# Mutating a minibinder against a tail assembly chaperone

The target is a tail assembly chaperone from Microbacteriaceae.

Target sequence: MATRATKPAPAFTDADFDNWTEDDEDKAIAALAPDVKHIIVEKKFVGRFEDGVIVQLPLNITLDDLDALSESTENPVEQVKSMLRTIGGEDAVREFSAHNFTETLAMTTRFFDVFQRVAGAKLPES

Starting binder sequence: HRPHREDLRQIYRQLFAAFEFFFFVNLLLIIIEFGGDDDDAVEYYFELRREAKELFRQLARELLDQ

Predicted structure:
């Protein structure tokens, strides 16, 4: 049995591009969808990335914590890291930074959805 | 004259919406800068970021003054 240990760097042909269909694209995009999950335990959002790594983000952040975030500046990457650091500390910065951006975006979307719902539930009722 | 509870609920919702928007505008700026978009588009999103930050700060200060 003769097998190639690795395929050479991909050599793309014109047919690879010309035969690409919308169905091929839909399937490829669906396979790339990040598989992130979360649970809510006590006052924490607990997220799990595709590789099983856990991030914990508190849901009881104060207005003073949020106001302090607005003092950070300039570079958008550093601003995102600063906001993550305020929310979940250096652990949150490390875990989000270590994962690809589509997972980070999906995890962030899940967190803010929960965060807004918890914040809405805690408002005084009229 | 006390703020109506429904007014406080609305301000609180706006605060968290502004906070989320500010966060996602920073993510959008990362994507746009990575993609090499034109300078006018980048300037537009930096202006949006500044406006979102100002709105967030104003709403936070209004709630803290309650």
């Amino acid at each position: 049995m003769a097998t190639r240990a690795t395929k050479p760097a991909p050599a793309f042909t014109d047919a690879d591009f010309d035969n690409w269909t919308e169905d091929d694209e839909d399937k490829a995009i669906a396979a790339l969808a990040p598989d992130v999950k979360h649970i809510i335990v006590e006052k924490k959002f607990v997220g799990r990335f595709e590789d099983g790594v856990i991030v914990q983000l508190p849901l009881n952040i104060t207005l003073d914590d949020l106001d302090a975030l607005s003092e950070s500046t300039e570079n958008p990457v550093e601003q995102v890291k600063s906001m993550l650091r305020t929310i979940g500390g250096e652990d949150a910065v490390r875990e989000f930074s270590a994962h690809n951006f589509t997972e980070t975006l999906a995890m962030t979307t899940r967190f803010f959805d929960v965060f807004q719902r918890v914040a809405g539930a805690k408002l005084p009722e009229s | 004259h006390r703020p109506h509870r429904e007014d406080l609920r609305q301000i609180y919702r706006q605060l968290f919406a502004a906070f989320e928007f500010f966060f996602f505008v920073n993510l959008l700026l990362i994507i746009i800068e990575f993609g090499g978009d034109d300078d006018d588009a980048v300037e537009y999103y930096f202006e949006l970021r500044r406006e979102a930050k100002e709105l967030f700060r104003q709403l936070a200060r209004e709630l803290l003054d309650q």

All structures and changes in binding described here are predictions, not measurements.

## Phe19 to Met, Leu29 to Asn, Arg49 to Tyr

Q: In the starting binder, our reference, Phe19 sits among target Leu66, Leu69, Met83, Ile87, Phe112 and Phe115. Leu29 touches target Pro76, and Arg49 hydrogen-bonds to the backbone of target Glu74. How does this mutant fare?

A: It is computed to be unfavorable, with no reliable bound structure. Losing nonpolar packing or the hydrogen bond could be responsible.

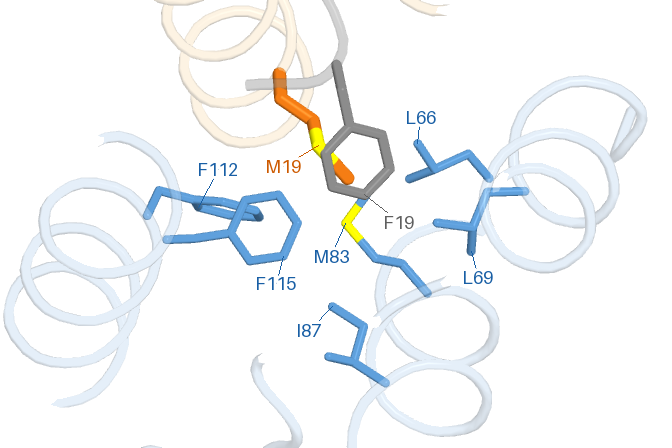
Phe19 to Met, with the old side chain gray, the new one orange, and target residues including Met83 and Phe112 blue. Dashes in these pictures mark polar contacts in a single prediction; a bond that most other predictions lack is treated as absent in the text.

## Asn26 to Thr

Q: Binder Asn26 rests against target Pro76 and Gln79. What does threonine do here?

A: The mutation is computed to be unfavorable, and the binder's placement is uncertain. Threonine branches near the backbone and may fit this helical site poorly.

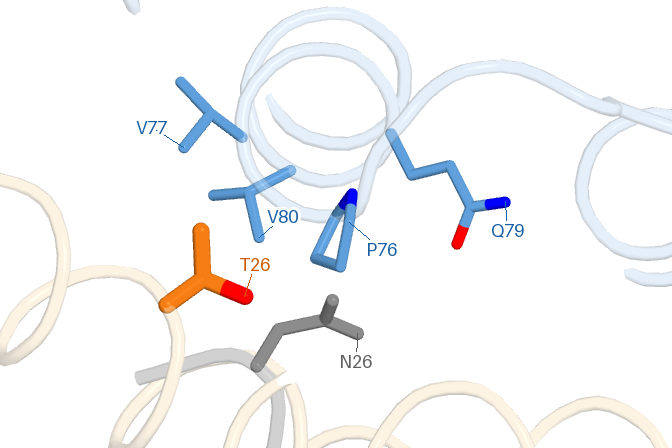
Asn26 to Thr beside target Pro76 and Gln79.

## Leu15 to Tyr, Phe46 to Leu, Arg57 to Tyr

Q: Binder Leu15 grazes target Leu63. On the second helix, Phe46 meets target Pro76 and Arg57 hydrogen-bonds to target Ser70. What follows from replacing them?

A: Together the mutations are computed to be unfavorable. New contacts are unresolved, but reduced cover over Pro76 or a disrupted bond to Ser70 might contribute.

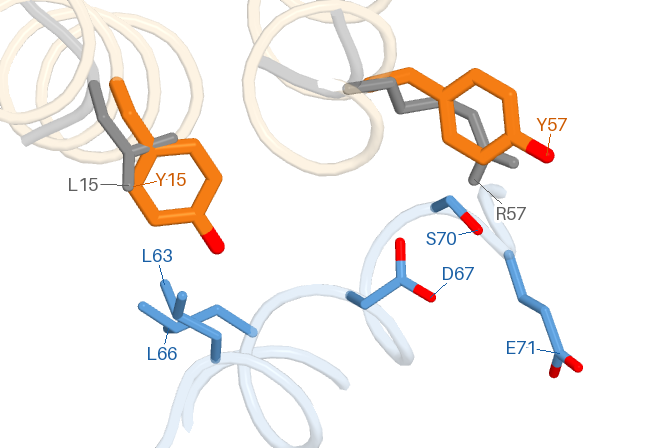
Arg57 to Tyr and Leu15 to Tyr, with target Leu63 and Ser70.

## Phe24 to His

Q: On the binder's first helix, Phe24 lies against target Leu105 and Thr108. How does histidine compare?

A: Histidine is computed to be favorable, and this mutant becomes the reference. His24 only brushes target Leu105, Thr108, Thr109 and Phe112, while binder Arg5 loses its packing against target Glu125 and Ser126. These contacts do not explain the gain, though a smaller, polar ring may suit the threonines.

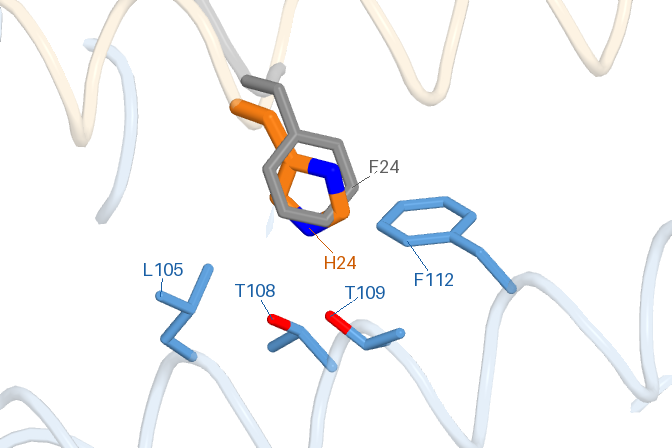
Phe24 to His near target Leu105 and Thr108.

## Arg9 to Trp, Leu29 to His, Phe56 to Leu

Q: Binder Arg9 touches target Leu123, Leu29 meets target Pro76, and Phe56 covers target Leu66 and Leu69. What happens when all three change?

A: The result is computed to be unfavorable, without a dependable binding geometry. Poorer nonpolar packing is one possible cause.

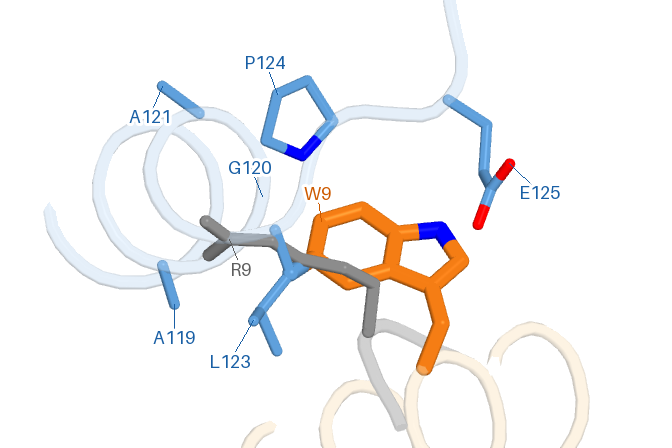
Arg9 to Trp alongside target Leu123 and Pro124.

## Arg13 to Ile

Q: Binder Arg13 makes only glancing contact with target Gln116. Does isoleucine make a difference?

A: In this reference, it is computed to be strongly unfavorable. No clear complex emerges, and the faint original contact does not explain so large an effect.

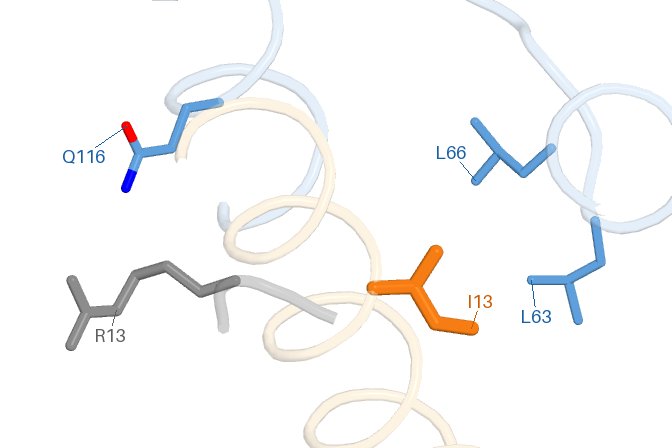
Arg13 to Ile, overlaid on the reference pose, with target Gln116.

## Leu15 to Ile, Glu20 to Ile, Arg49 to Lys

Q: Binder Leu15 skims target Leu63 and Leu66, Glu20 lies against target Phe112, and Arg49 hydrogen-bonds to the target backbone at Thr73 and Glu74. How do the replacements fare?

A: They are computed to be strongly unfavorable, and their contacts are uncertain. Lysine may fail to reproduce arginine's hydrogen bonds, or the branched isoleucines may disturb the first helix.

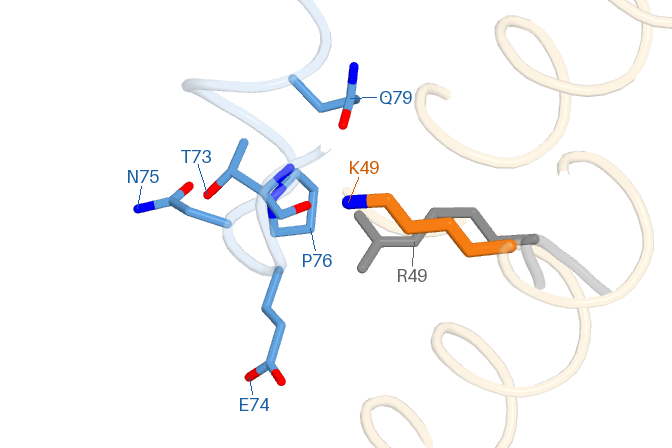
Arg49 to Lys, overlaid on the reference pose, near target Thr73 and Glu74.

## Glu20 to Gln, Leu27 to Val, Lys53 to Glu

Q: Binder Glu20 touches target Phe112, Leu27 reaches target Val80, Phe101 and Leu105, and Lys53 hydrogen-bonds to target Ser72. What is the combined effect?

A: This mutant is computed to be strongly unfavorable and cannot be placed reliably. Valine's shorter reach could matter, as could charged glutamate's inability to donate a side-chain hydrogen bond.

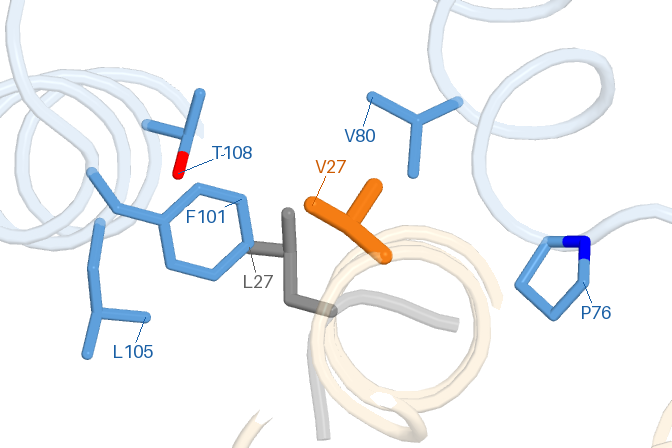
Leu27 to Val, superimposed on the reference pose, with target Val80, Phe101 and Leu105.

## Arg2 to Lys, Phe16 to Asn, Leu63 to Arg

Q: Binder Arg2, in a loop, grazes target Ser126. Phe16 contacts target Leu66, Phe115 and Ala119, and binder Leu63 meets the target's own Leu63. Where do these mutations lead?

A: The set is computed to be strongly unfavorable, leaving the bound arrangement in doubt. Polar groups at binder positions 16 and 63 may give up water without finding partners on these nonpolar surfaces.

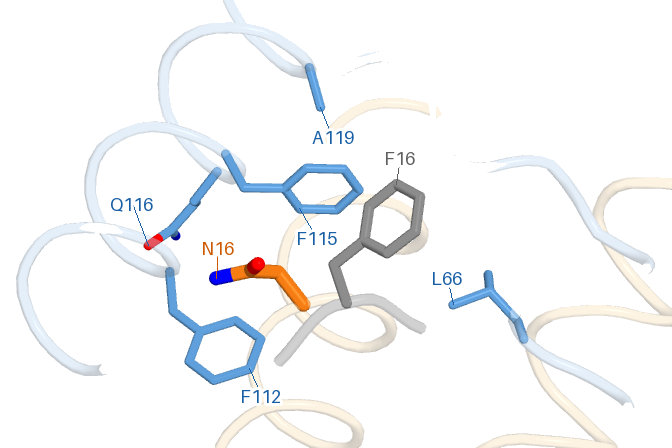
Phe16 to Asn among target Leu66, Phe115 and Ala119.

## Phe16 to Glu, Lys53 to Phe, Leu63 to Tyr

Q: Binder Phe16 still contacts target Leu66, Phe115 and Ala119, Lys53 bonds to target Ser72, and binder Leu63 touches target Leu63. What does this combination do?

A: It is computed to be strongly unfavorable, with no trustworthy pose. Burying a charge at position 16 or losing the bond to Ser72 could account for that.

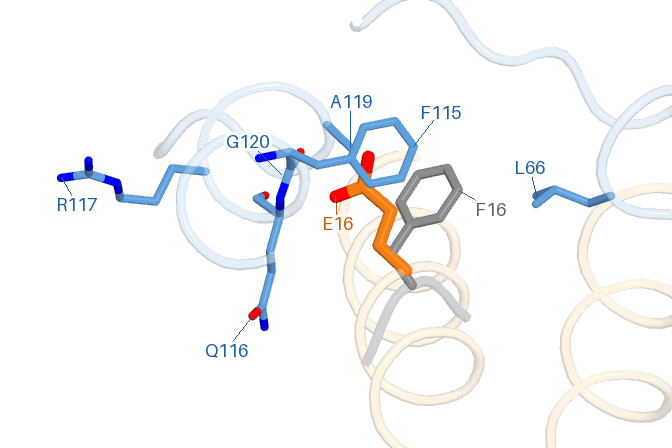
Phe16 to Glu, laid onto the reference pose, near target Leu66 and Phe115.

## Phe16 to Ala, Lys53 to Gln, Ala60 to Ile

Q: Binder Phe16 covers the same nonpolar patch, Lys53 bonds to target Ser72, and Ala60 has no consistent target contact. How does this mutant compare?

A: Computed to be strongly favorable, it becomes the reference. Ala16 sits against target Phe115 and Gln116, and Ile60 reaches target Leu66 and Asp67. Gln53 hydrogen-bonds to target Thr73 and the backbone of Ser70 and Ser72.

Elsewhere, binder Arg57 gains a salt bridge to target Glu71, Ile30 leaves target Phe101, and Arg49 loses its bond to target Thr73 and its packing against Glu74. Isoleucine may take over Leu66 from the removed ring while glutamine secures the target loop, but no mutation can be credited individually.

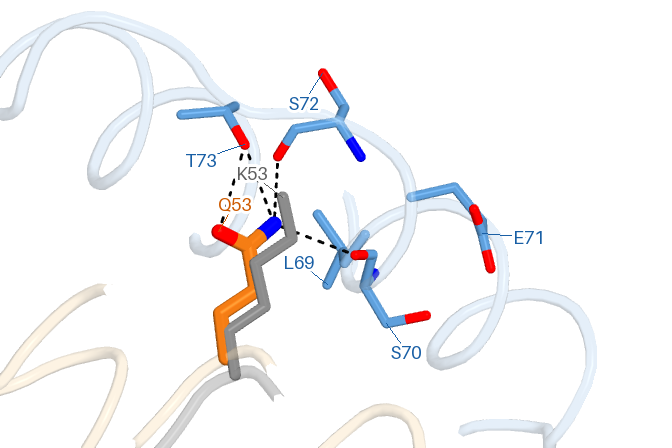
Lys53 to Gln beside target Ser70, Ser72 and Thr73.

## Glu20 to Pro, Phe22 to Trp, Leu27 to Val

Q: Binder Glu20 touches target Phe112 and hydrogen-bonds to Gln116. Phe22 lies against target Gln79 and Met83, and Leu27 against target Phe101. What comes of changing them?

A: The outcome is computed to be strongly unfavorable, and the interface is unresolved. Proline, which interrupts a helix's backbone hydrogen bonds, is a likely cause, though the shorter valine may contribute.

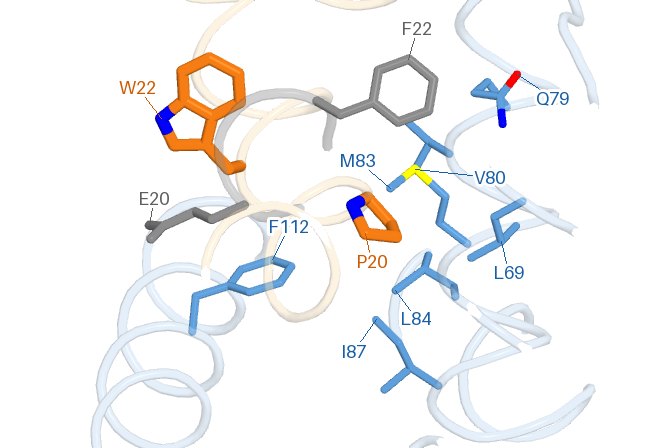
Glu20 to Pro and Phe22 to Trp, overlaid on the reference pose, with target Met83 and Phe112.

## His24 to Phe

Q: Binder His24 now rests on target Leu105 and hydrogen-bonds to Thr108. What if phenylalanine returns?

A: The reversal is computed to be strongly unfavorable, with no settled placement. Phenylalanine cannot make that hydrogen bond, which may help explain why histidine is preferred.

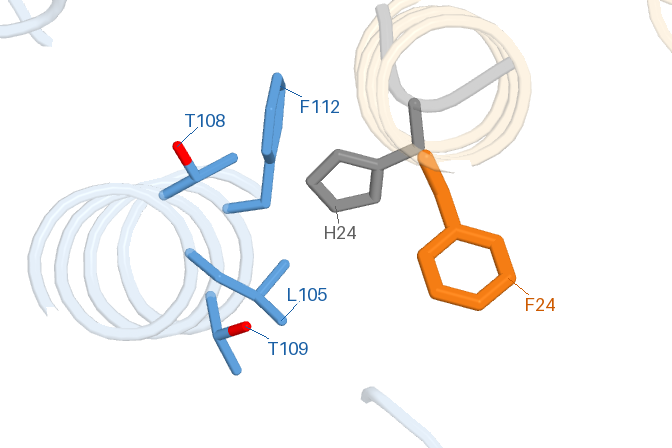
His24 to Phe next to target Leu105 and Thr108.

## Arg5 to Glu

Q: Binder Arg5 forms a salt bridge with target Glu125. What does reversing its charge do?

A: The mutation is computed to be roughly neutral, so the reference keeps Arg5. Glu5 just brushes target Leu123, and binder His24 loses its packing against target Leu105. A salt bridge to the target's probably mobile tail may be worth little.

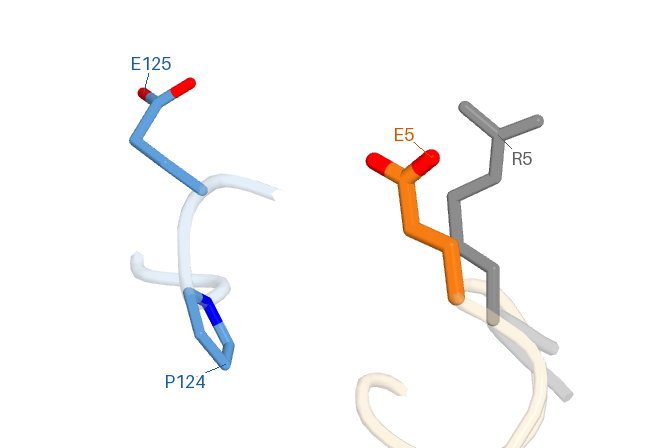
Arg5 to Glu near target Pro124 and Glu125.

## Arg13 to Ile, Phe22 to Trp, Leu64 to Lys

Q: Binder Arg13 now has no lasting target contact, Phe22 meets target Gln79 and Met83, and Leu64 touches target Leu63. How do these mutations fare together?

A: The combination is computed to be favorable and becomes the reference. Ile13 contacts target Gln116 and Gly120, while Trp22 keeps the old ring's partners and adds target Leu69 and Ser70. Lys64 still touches target Leu63 and forms salt bridges with target Asp64 and Asp67.

Broader packing and complementary charge may both help. Ile13 was unfavorable alone in an earlier reference, so either its effect depends on its surroundings or the other mutations outweigh it.

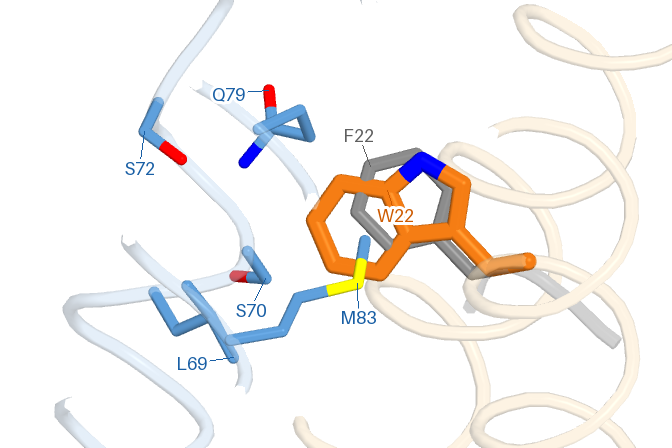
Phe22 to Trp among target Leu69, Ser70, Gln79 and Met83.

## Asn26 to Tyr

Q: Binder Asn26 sits against target Gln79. How does tyrosine do here?

A: Tyrosine is computed to be strongly unfavorable, and no convincing complex results. Since threonine also lost ground, the site may prefer asparagine's particular shape and amide chemistry.

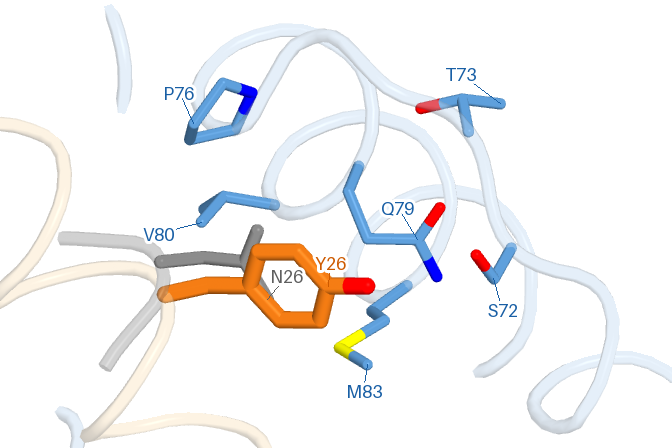
Asn26 to Tyr beside target Pro76 and Gln79.

## What this target wants from a binder

The best design carries Ile13, Ala16, Trp22, His24, Gln53, Ile60 and Lys64. Relative to the start, it is computed to be strongly favorable, with a confidently predicted interface.

Final sequence: HRPHREDLRQIYIQLAAAFEFWFHVNLLLIIIEFGGDDDDAVEYYFELRREAQELFRQLIRELKDQ

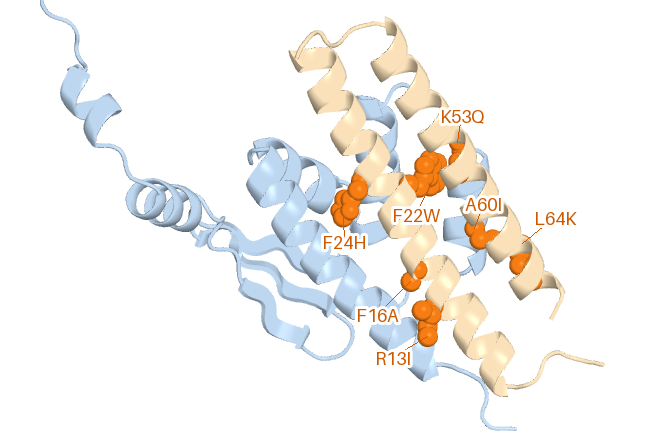
The final complex, with the target pale blue, the binder pale orange, and side chains that differ from the start as orange spheres.

The predictions favor a nonpolar core on the binder's first helix. Phe19, Trp22 and Phe23 cover the target surface around Leu69, Met83 and Phe112, while Leu27, Leu29, Ile30 and Ile31 extend the packing toward target Pro76, Val80 and Phe101. Single mutations support keeping two polar binder residues beside this core: His24 near target Thr108, and Asn26 near target Gln79.

On the second helix, the favored design offers hydrogen-bond donors at 49 and 53 to the target backbone, positive charges at 57 and 64 to acidic target residues, and nonpolar side chains at 56, 60 and 63 to target Leu63 and Leu66. Support for these, as for small Ala16 and large Trp22, comes only from modelled contacts and combined mutations.

The predictions argue against phenylalanine at binder position 24 and threonine or tyrosine at 26. Less directly, they disfavor asparagine or glutamate at 16, proline at 20 and valine at 27. The charge at position 5 appears to matter little.